# Mutating a minibinder against a dockerin protein

The target is a dockerin domain-containing protein from Ruminococcus flavefaciens.

Target sequence: MDDQFLLGDVNGDKQINAVDVLSVLAYYALIFTDKDGDYNQQQKKPADVNNDGAINAVDVSNILAYYAYVSTTKENVAALEEYIKTK

Starting binder sequence: PLKVSKDVAKAMVPLMKDAAAIDGFDVTVKAKPNGDGTATLTFNAKKKETGVILPLTVEVDDEDAAELES

Predicted starting complex, target first:
């Protein structure tokens, strides 16, 4: 039902954009400064875009790179998980 | 826009620069007071390879965010 998620779409609006980059970055900044993060599981799953069980700089970088890719690509836009594998 | 505390924004700056560099982006950071006790912090992520610039903005809960510029 709501277990379906789009990798990189942490706010659930079916788009992967600057809001998602910044949300993951803010969460990582909380963890990095030894504070409790504010993500629930529905945010954690799409934020861990390389599926390594951690949410960190690699995830921020991958979402940023994908957002840049989508912003400059007019046709045949790959899904985030495909883009990450082939970049 | 995403709203963050100034403390979180302080941490976000170096973390964004480091993360963006993995994929070849140079990040510059600008701050603008909004006149209501908050500020807008903009990360300008420039892809070195193409020169493409992506602006990413957050609202900071302190108008005195100029020290975060880089």
């Amino acid at each position: 039902m709501d277990d379906q998620f789009l990798l990189g779409d942490v706010n659930g609006d079916k788009q992967i954009n600057a809001v998602d980059v910044l949300s993951v970055l803010a969460y990582y900044a909380l963890i990095f400064t030894d504070k409790d993060g504010d993500y629930n599981q529905q945010q954690k799953k799409p934020a861990d875009v390389n599926n390594d069980g951690a949410i960190n700089a690699v995830d921020v970088s991958n979402i940023l790179a994908y957002y840049a890719y989508v912003s400059t690509t007019k046709e045949n836009v790959a899904a985030l998980e495909e883009y990450i594998k082939t970049k | 826009p995403l709203k963050v505390s100034k403390d979180v924004a302080k941490a976000m700056v170096p973390l964004m620069k480091d993360a963006a560099a993995i994929d070849g982006f140079d990040v510059t950071v600008k701050a603008k007071p909004n006149g209501d006790g908050t500020a807008t912090l903009t990360f300008n992520a420039k892809k070195k390879e193409t020169g493409v610039i992506l602006p990413l903005t957050v609202e900071v809960d302190d108008e005195d965010a100029a020290e975060l510029e880089s």

All structures and binding effects here are model predictions, and experiments might show otherwise.

## Trial 1: I22->L

Problem: How does I22->L in the binder look for predicted binding?

Solution: Unremarkable, with binding essentially unchanged. Leucine, an isomer of isoleucine, keeps the first helix against target A57 and S61. The starting design remains the current lead.

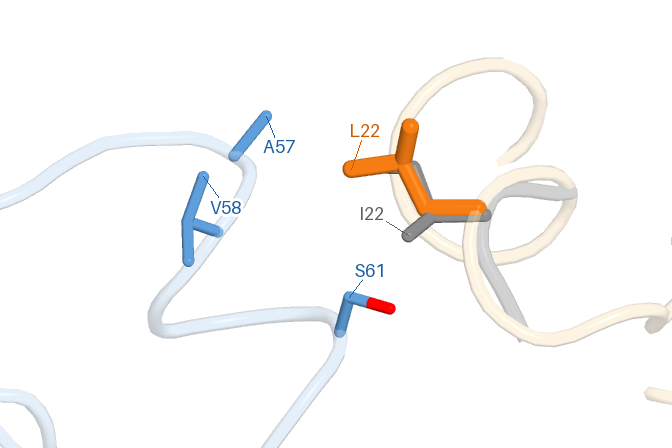
I22->L beside target A57, V58 and S61, with the old side chain gray, the new one orange and target residues blue. These views use one predicted model apiece and draw its polar contacts as dashes; some don't hold up in repeat predictions, and the text doesn't count them.

## Trial 2: F43->V/A45->I

Problem: With F43->V/A45->I, would you predict a stronger or weaker binder?

Solution: Neither; it is comparable, and is not kept. On the third strand, valine loses phenylalanine's contact with target L22, while isoleucine touches target L64 as alanine does. Contacts elsewhere with target V21, A26 and L64 also disappear, at no evident cost.

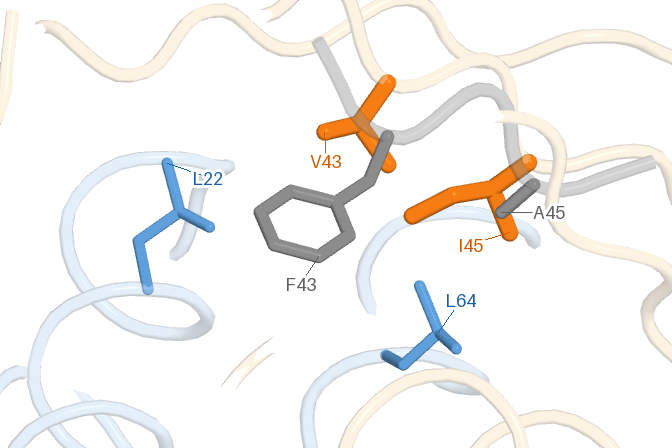
F43->V/A45->I with target L22 and L64.

## Trial 3: I22->L/D26->E

Problem: Is predicted binding lost with I22->L/D26->E?

Solution: No, it seems preserved, though the modelled placement is uncertain. Binder D26, on the second strand, has no stable target contact to lose. The current lead stays.

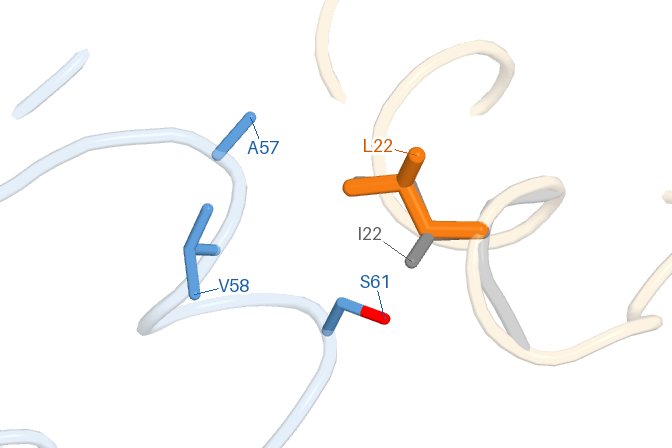
I22->L near target A57, V58 and S61.

## Trial 4: V8->P/A19->V/A45->V/L54->A

Problem: Is the binder expected to bind better with V8->P/A19->V/A45->V/L54->A?

Solution: No, worse, and it cannot be positioned reliably. All four original residues touch the target. Proline could disturb the first helix, and alanine could leave target Y67 and A68 uncovered, but no single mutation can be blamed.

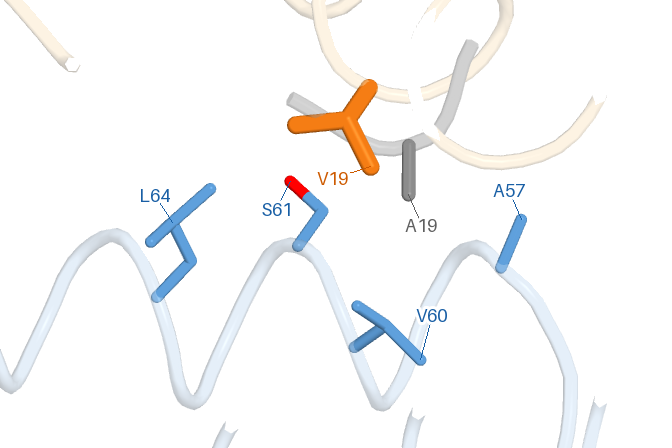
A19->V among target A57, V60, S61 and L64.

## Trial 5: L54->V/V58->L

Problem: Would swapping the current lead for the L54->V/V58->L variant improve predicted binding?

Solution: Yes, and it becomes the current lead. On the fourth strand, binder position 54 still meets target Y67 and A68, and position 58 still meets target L22, although binder V8 leaves target L30. Valine suits strands and leucine reaches farther, so either might improve the fit.

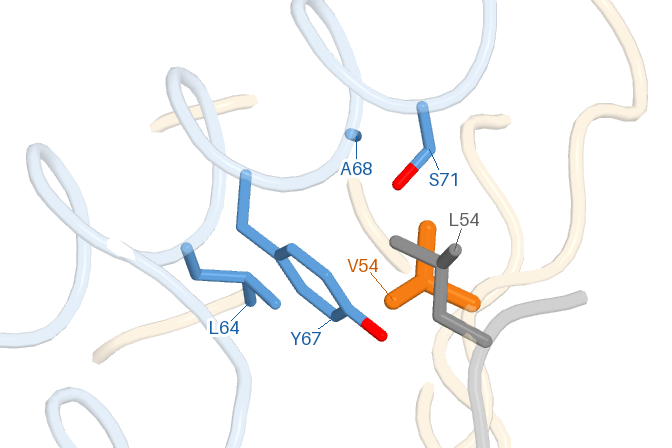
L54->V beside target L64, Y67, A68 and S71.

## Trial 6: L2->K/A20->L

Problem: In your opinion, does L2->K/A20->L push predicted affinity up or down?

Solution: Down, with no dependable model of the complex. Binder L2, on the first strand, rests on target L22, a nonpolar partner ill suited to lysine's charge. Binder A20 only grazes target L64, and leucine may not fit there.

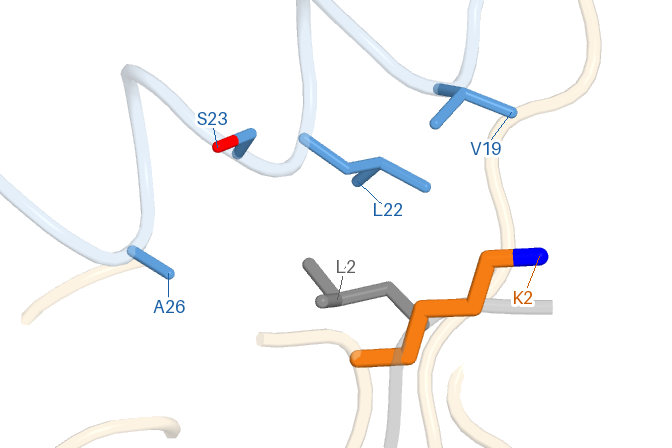
L2->K near target V19, L22, S23 and A26.

## Trial 7: A19->L

Problem: How does A19->L look for predicted binding?

Solution: Poor; binding deteriorates and the docking becomes uncertain. Binder A19 nestles against target A57 and V60, with a backbone hydrogen bond to target S61. Such a close approach probably leaves little room for leucine.

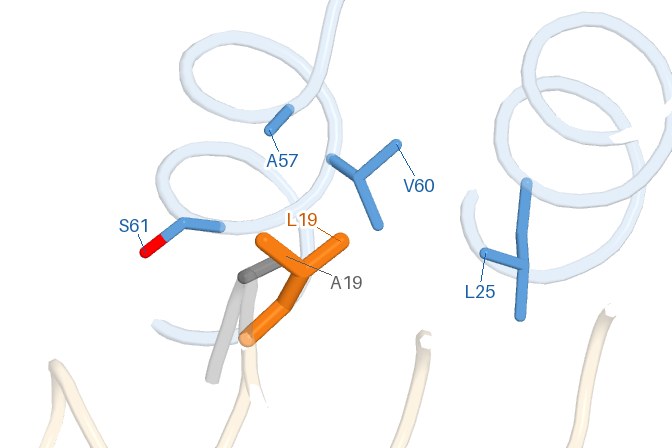
A19->L among target L25, A57, V60 and S61.

## Trial 8: L2->F/M12->Y

Problem: With L2->F/M12->Y, would you expect a stronger or weaker binder?

Solution: Weaker, with no trustworthy placement. Binder L2 covers target L22, and the flexible M12 of the first helix lies over target L25 and A26. Rigid rings may fit these surfaces less well, though their effects cannot be separated.

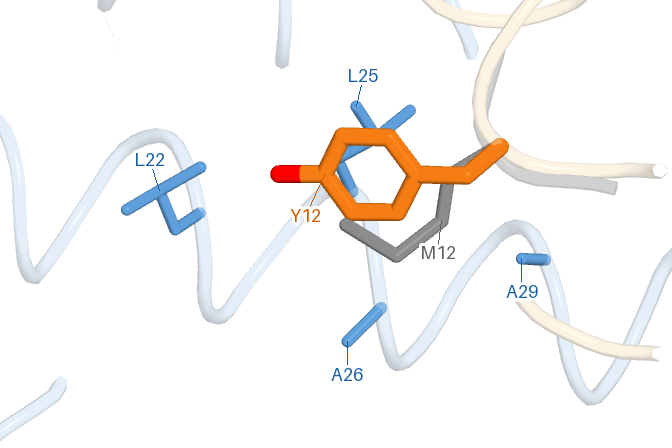
M12->Y beside target L22, L25, A26 and A29.

## Trial 9: I22->F

Problem: Is predicted binding lost with I22->F?

Solution: No, it is gained, and this becomes the current lead. Isoleucine touches target A57, V58 and S61, whereas phenylalanine touches only A57 and S61. The contacts alone do not explain the gain.

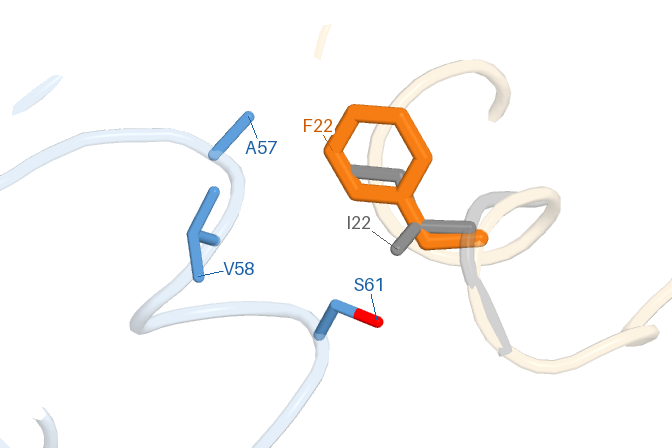
I22->F with target A57, V58 and S61.

## Trial 10: A11->E/L15->M

Problem: Is the binder predicted to bind better with A11->E/L15->M?

Solution: No, far worse. Binder A11 only brushes target A29 and T33, while glutamate settles against T33. Methionine keeps leucine's partners, target Y28, A29 and F32, but binder V8 and M16 lose target A26 and L64, respectively. A charge beside this largely nonpolar patch may be costly, as may the loosened helix packing.

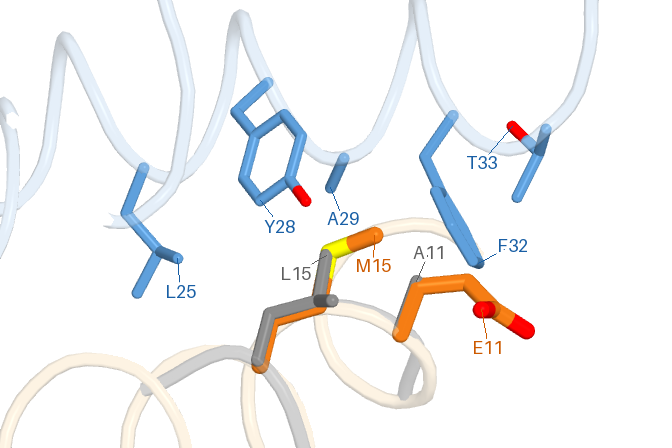
A11->E/L15->M facing target L25, Y28, A29, F32 and T33.

## Trial 11: M16->N/A20->M

Problem: Would replacing the current lead with the M16->N/A20->M variant improve predicted binding?

Solution: No, it is a large setback, and the binding geometry is unresolved. Binder M16 bridges target L25 and L64, which short, polar asparagine would struggle to do. Methionine at binder position 20 may also crowd the helix.

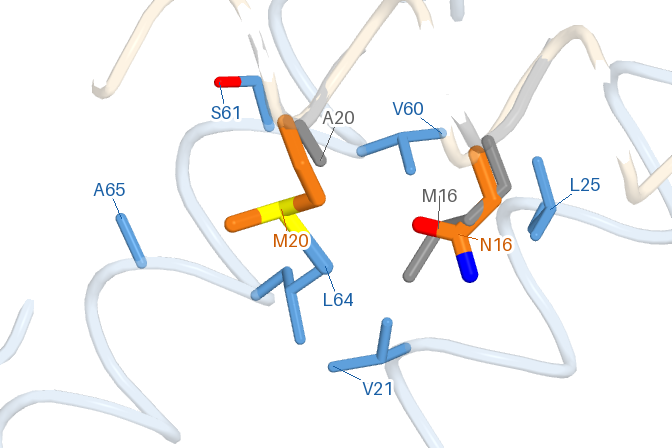
M16->N/A20->M near target V21, L25, V60, S61, L64 and A65.

## Trial 12: D23->N/F43->L

Problem: Which way do you think D23->N/F43->L moves predicted affinity?

Solution: Down. Asparagine still hydrogen-bonds to target S61 and touches A65, but lacks the charge for aspartate's salt bridge with target K87. Leucine gives up phenylalanine's contact with target L22. That contact also goes in trial 2 without harm, so the salt bridge is a plausible, unproven cause.

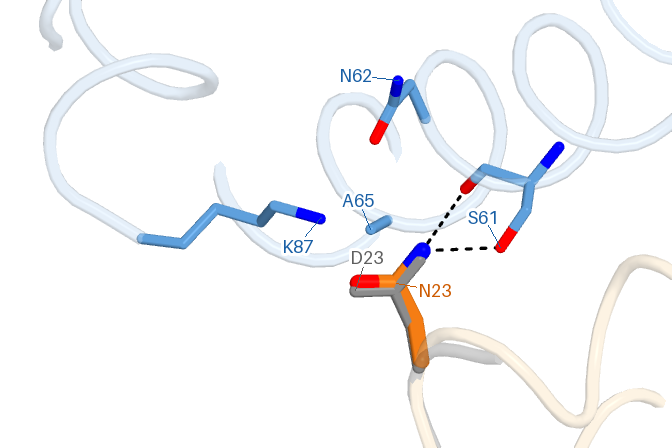
D23->N with target S61, N62, A65 and K87.

## Trial 13: L2->Y

Problem: How does L2->Y look for computed binding?

Solution: Poor; binding deteriorates. Tyrosine keeps leucine's contact with target L22 and adds S23 and A26. The broader footprint does not account for the decline in this background.

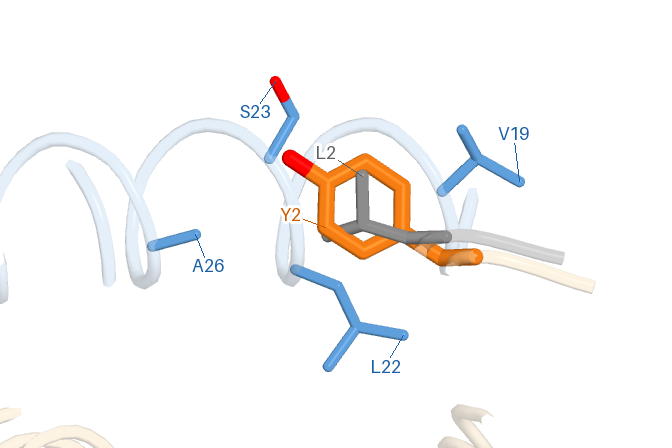
L2->Y beside target V19, L22, S23 and A26.

## Trial 14: A20->M/F22->R

Problem: If A20->M/F22->R were made, would you predict a stronger or weaker binder?

Solution: Much weaker, and its position on the target is unclear. Arginine replaces a ring lying on target A57 and S61, neither of which can balance its charge. Enlarging binder A20, next to target L64, is again an equally possible cause.

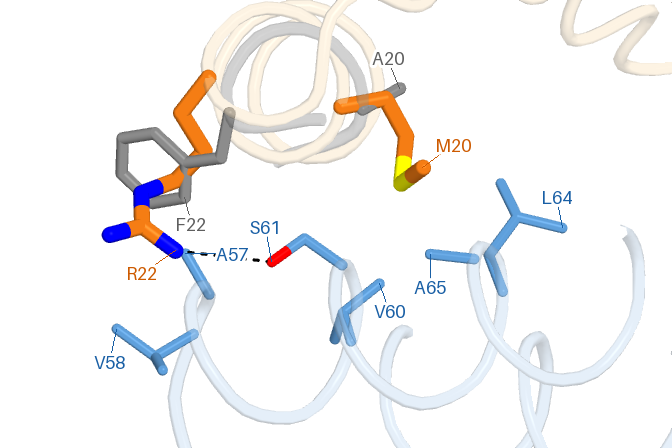
A20->M/F22->R near target A57, V58, V60, S61, L64 and A65.

## Trial 15: L58->A

Problem: Is predicted binding lost with L58->A?

Solution: Yes, it declines sharply. Leucine sits against target L22, which alanine scarcely reaches. The current lead appears to depend on that hydrophobic cover.

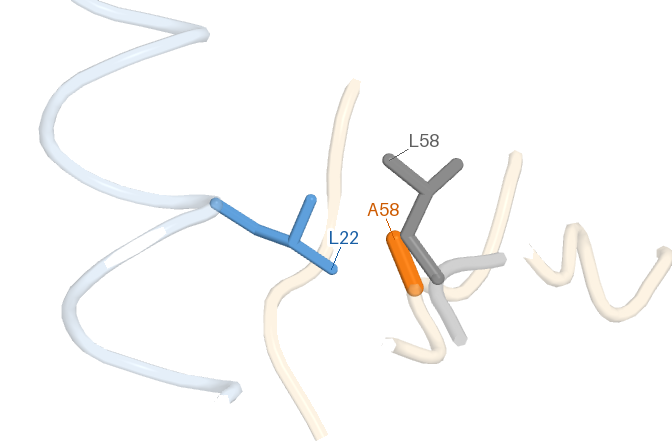
L58->A opposite target L22.

## Trial 16: L2->F/A19->I

Problem: Does the modelled binder bind better with L2->F/A19->I?

Solution: No, worse. Phenylalanine spreads from target L22 onto S23 and A26. Isoleucine reaches target Y28, but the backbone hydrogen bond to target S61 disappears. Binder F22 also leaves target A57 and S61, and binder M16 leaves target L64, suggesting that bulk at position 19 props the helix away.

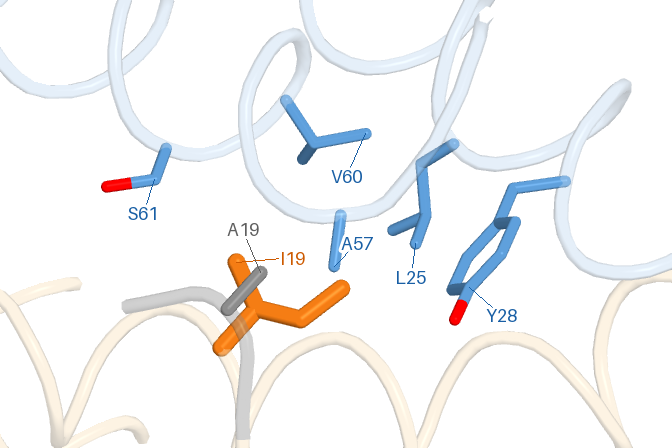
A19->I among target L25, Y28, A57, V60 and S61.

## Trial 17: L2->Y/F22->I/K47->N/I53->V

Problem: Would swapping the current lead for the L2->Y/F22->I/K47->N/I53->V variant improve predicted binding?

Solution: Yes, and it becomes the current lead. Tyrosine again spans target L22, S23 and A26, and isoleucine regains target V58. Binder strand positions 47 and 53 make no lasting target contact before or after. Backbone hydrogen bonds appear from binder D23 to target S61 and binder P55 to target Y67, while binder V8 loses target A26. Since L2->Y alone does worse, the gain seems to depend on the accompanying mutations.

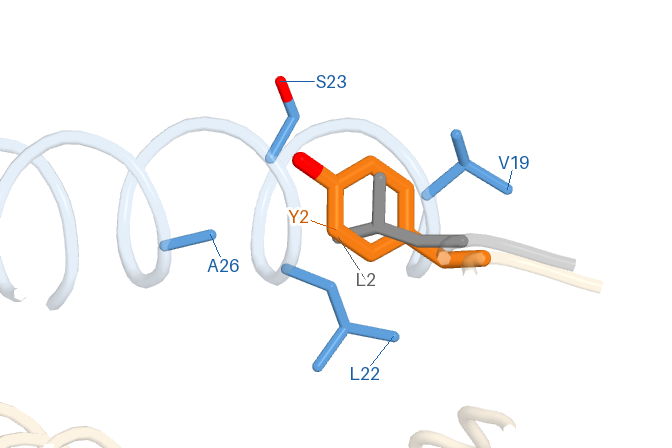
L2->Y with target V19, L22, S23 and A26.

## Trial 18: L15->I/F43->L

Problem: Would you say L15->I/F43->L pushes predicted affinity up or down?

Solution: Down. Isoleucine adds target L25 to Y28, A29 and F32, while leucine at binder position 43 leaves target L22 and only skims L25. Binder V54 gains target L64, but binder L56 loses target L64 and Y67, and binder P55 loses its hydrogen bond. The fourth strand may be seated less well.

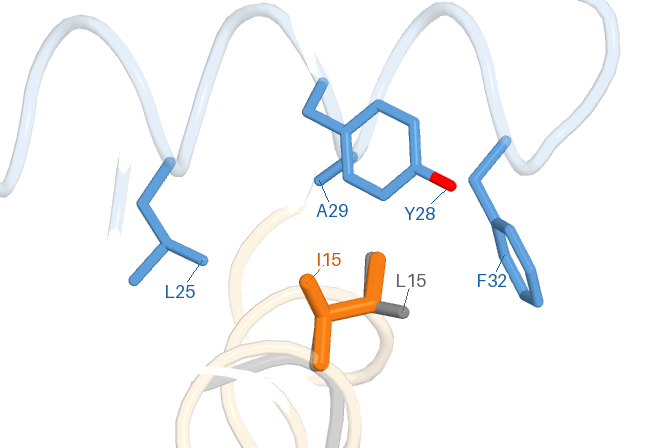
L15->I facing target L25, Y28, A29 and F32.

## Trial 19: A11->P/L58->A

Problem: How does A11->P/L58->A look for predicted binding?

Solution: Promising: binding improves, and both mutations are kept. Proline rests on target A29 and T33, which alanine only brushes, and binder V8 regains target A26. A58 of the binder again hardly reaches target L22. Proline's nonpolar ring may outweigh that loss, or binder Y2 may now cover target L22 well enough; the background differs from trial 15, so neither explanation is established.

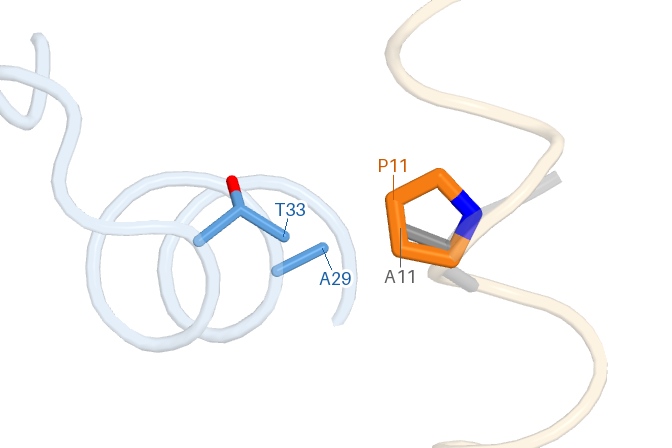
A11->P beside target A29 and T33.

## What this target wants

The best design overall carries L2->Y/A11->P/K47->N/I53->V/L54->V/V58->A. It is predicted to bind far better than the start, with a confidently modelled interface.

Final binder sequence: PYKVSKDVAKPMVPLMKDAAAIDGFDVTVKAKPNGDGTATLTFNAKNKETGVVVPLTAEVDDEDAAELES

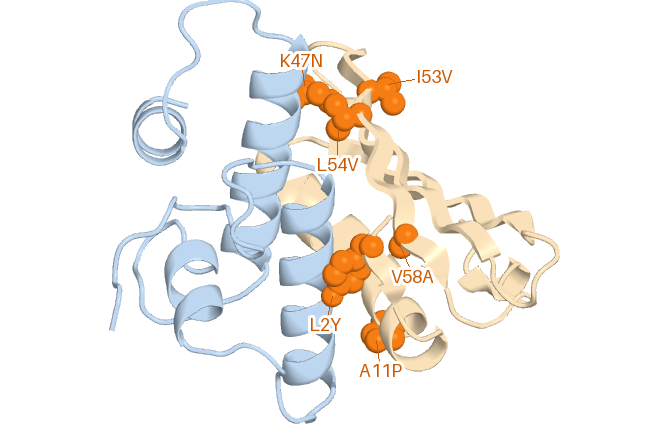
The final complex, with the target pale blue, the binder pale orange and side chains that differ from the start as orange spheres.

The predictions favor mostly nonpolar cover over the target's helices. On the binder's first helix, V8, P11, M12, L15 and M16 cover target L25, A26, Y28, A29, F32, T33 and L64. Binder position 19 favors a small alanine close to target S61, position 22 accepts isoleucine, leucine or phenylalanine, and D23 supplies hydrogen bonds to target S61 and a salt bridge to target K87.

On the binder's strands, Y2, F43 and L56 share target L22, while F25, A45, V52, V54 and L56 line the target helix from L64 to T72. The backbone of binder P55 hydrogen-bonds to target Y67.

The predictions argue against enlarging binder A19. Less certainly, because these mutations come only in combinations, they disfavor bulk at binder position 20, charge at 2, 11 or 22, a polar residue at 16, and neutralizing D23. Tyrosine at 2 and alanine at 58 each hurt alone yet appear in improved combinations, so they are best judged in context, and extra contacts are no guarantee of better predicted binding.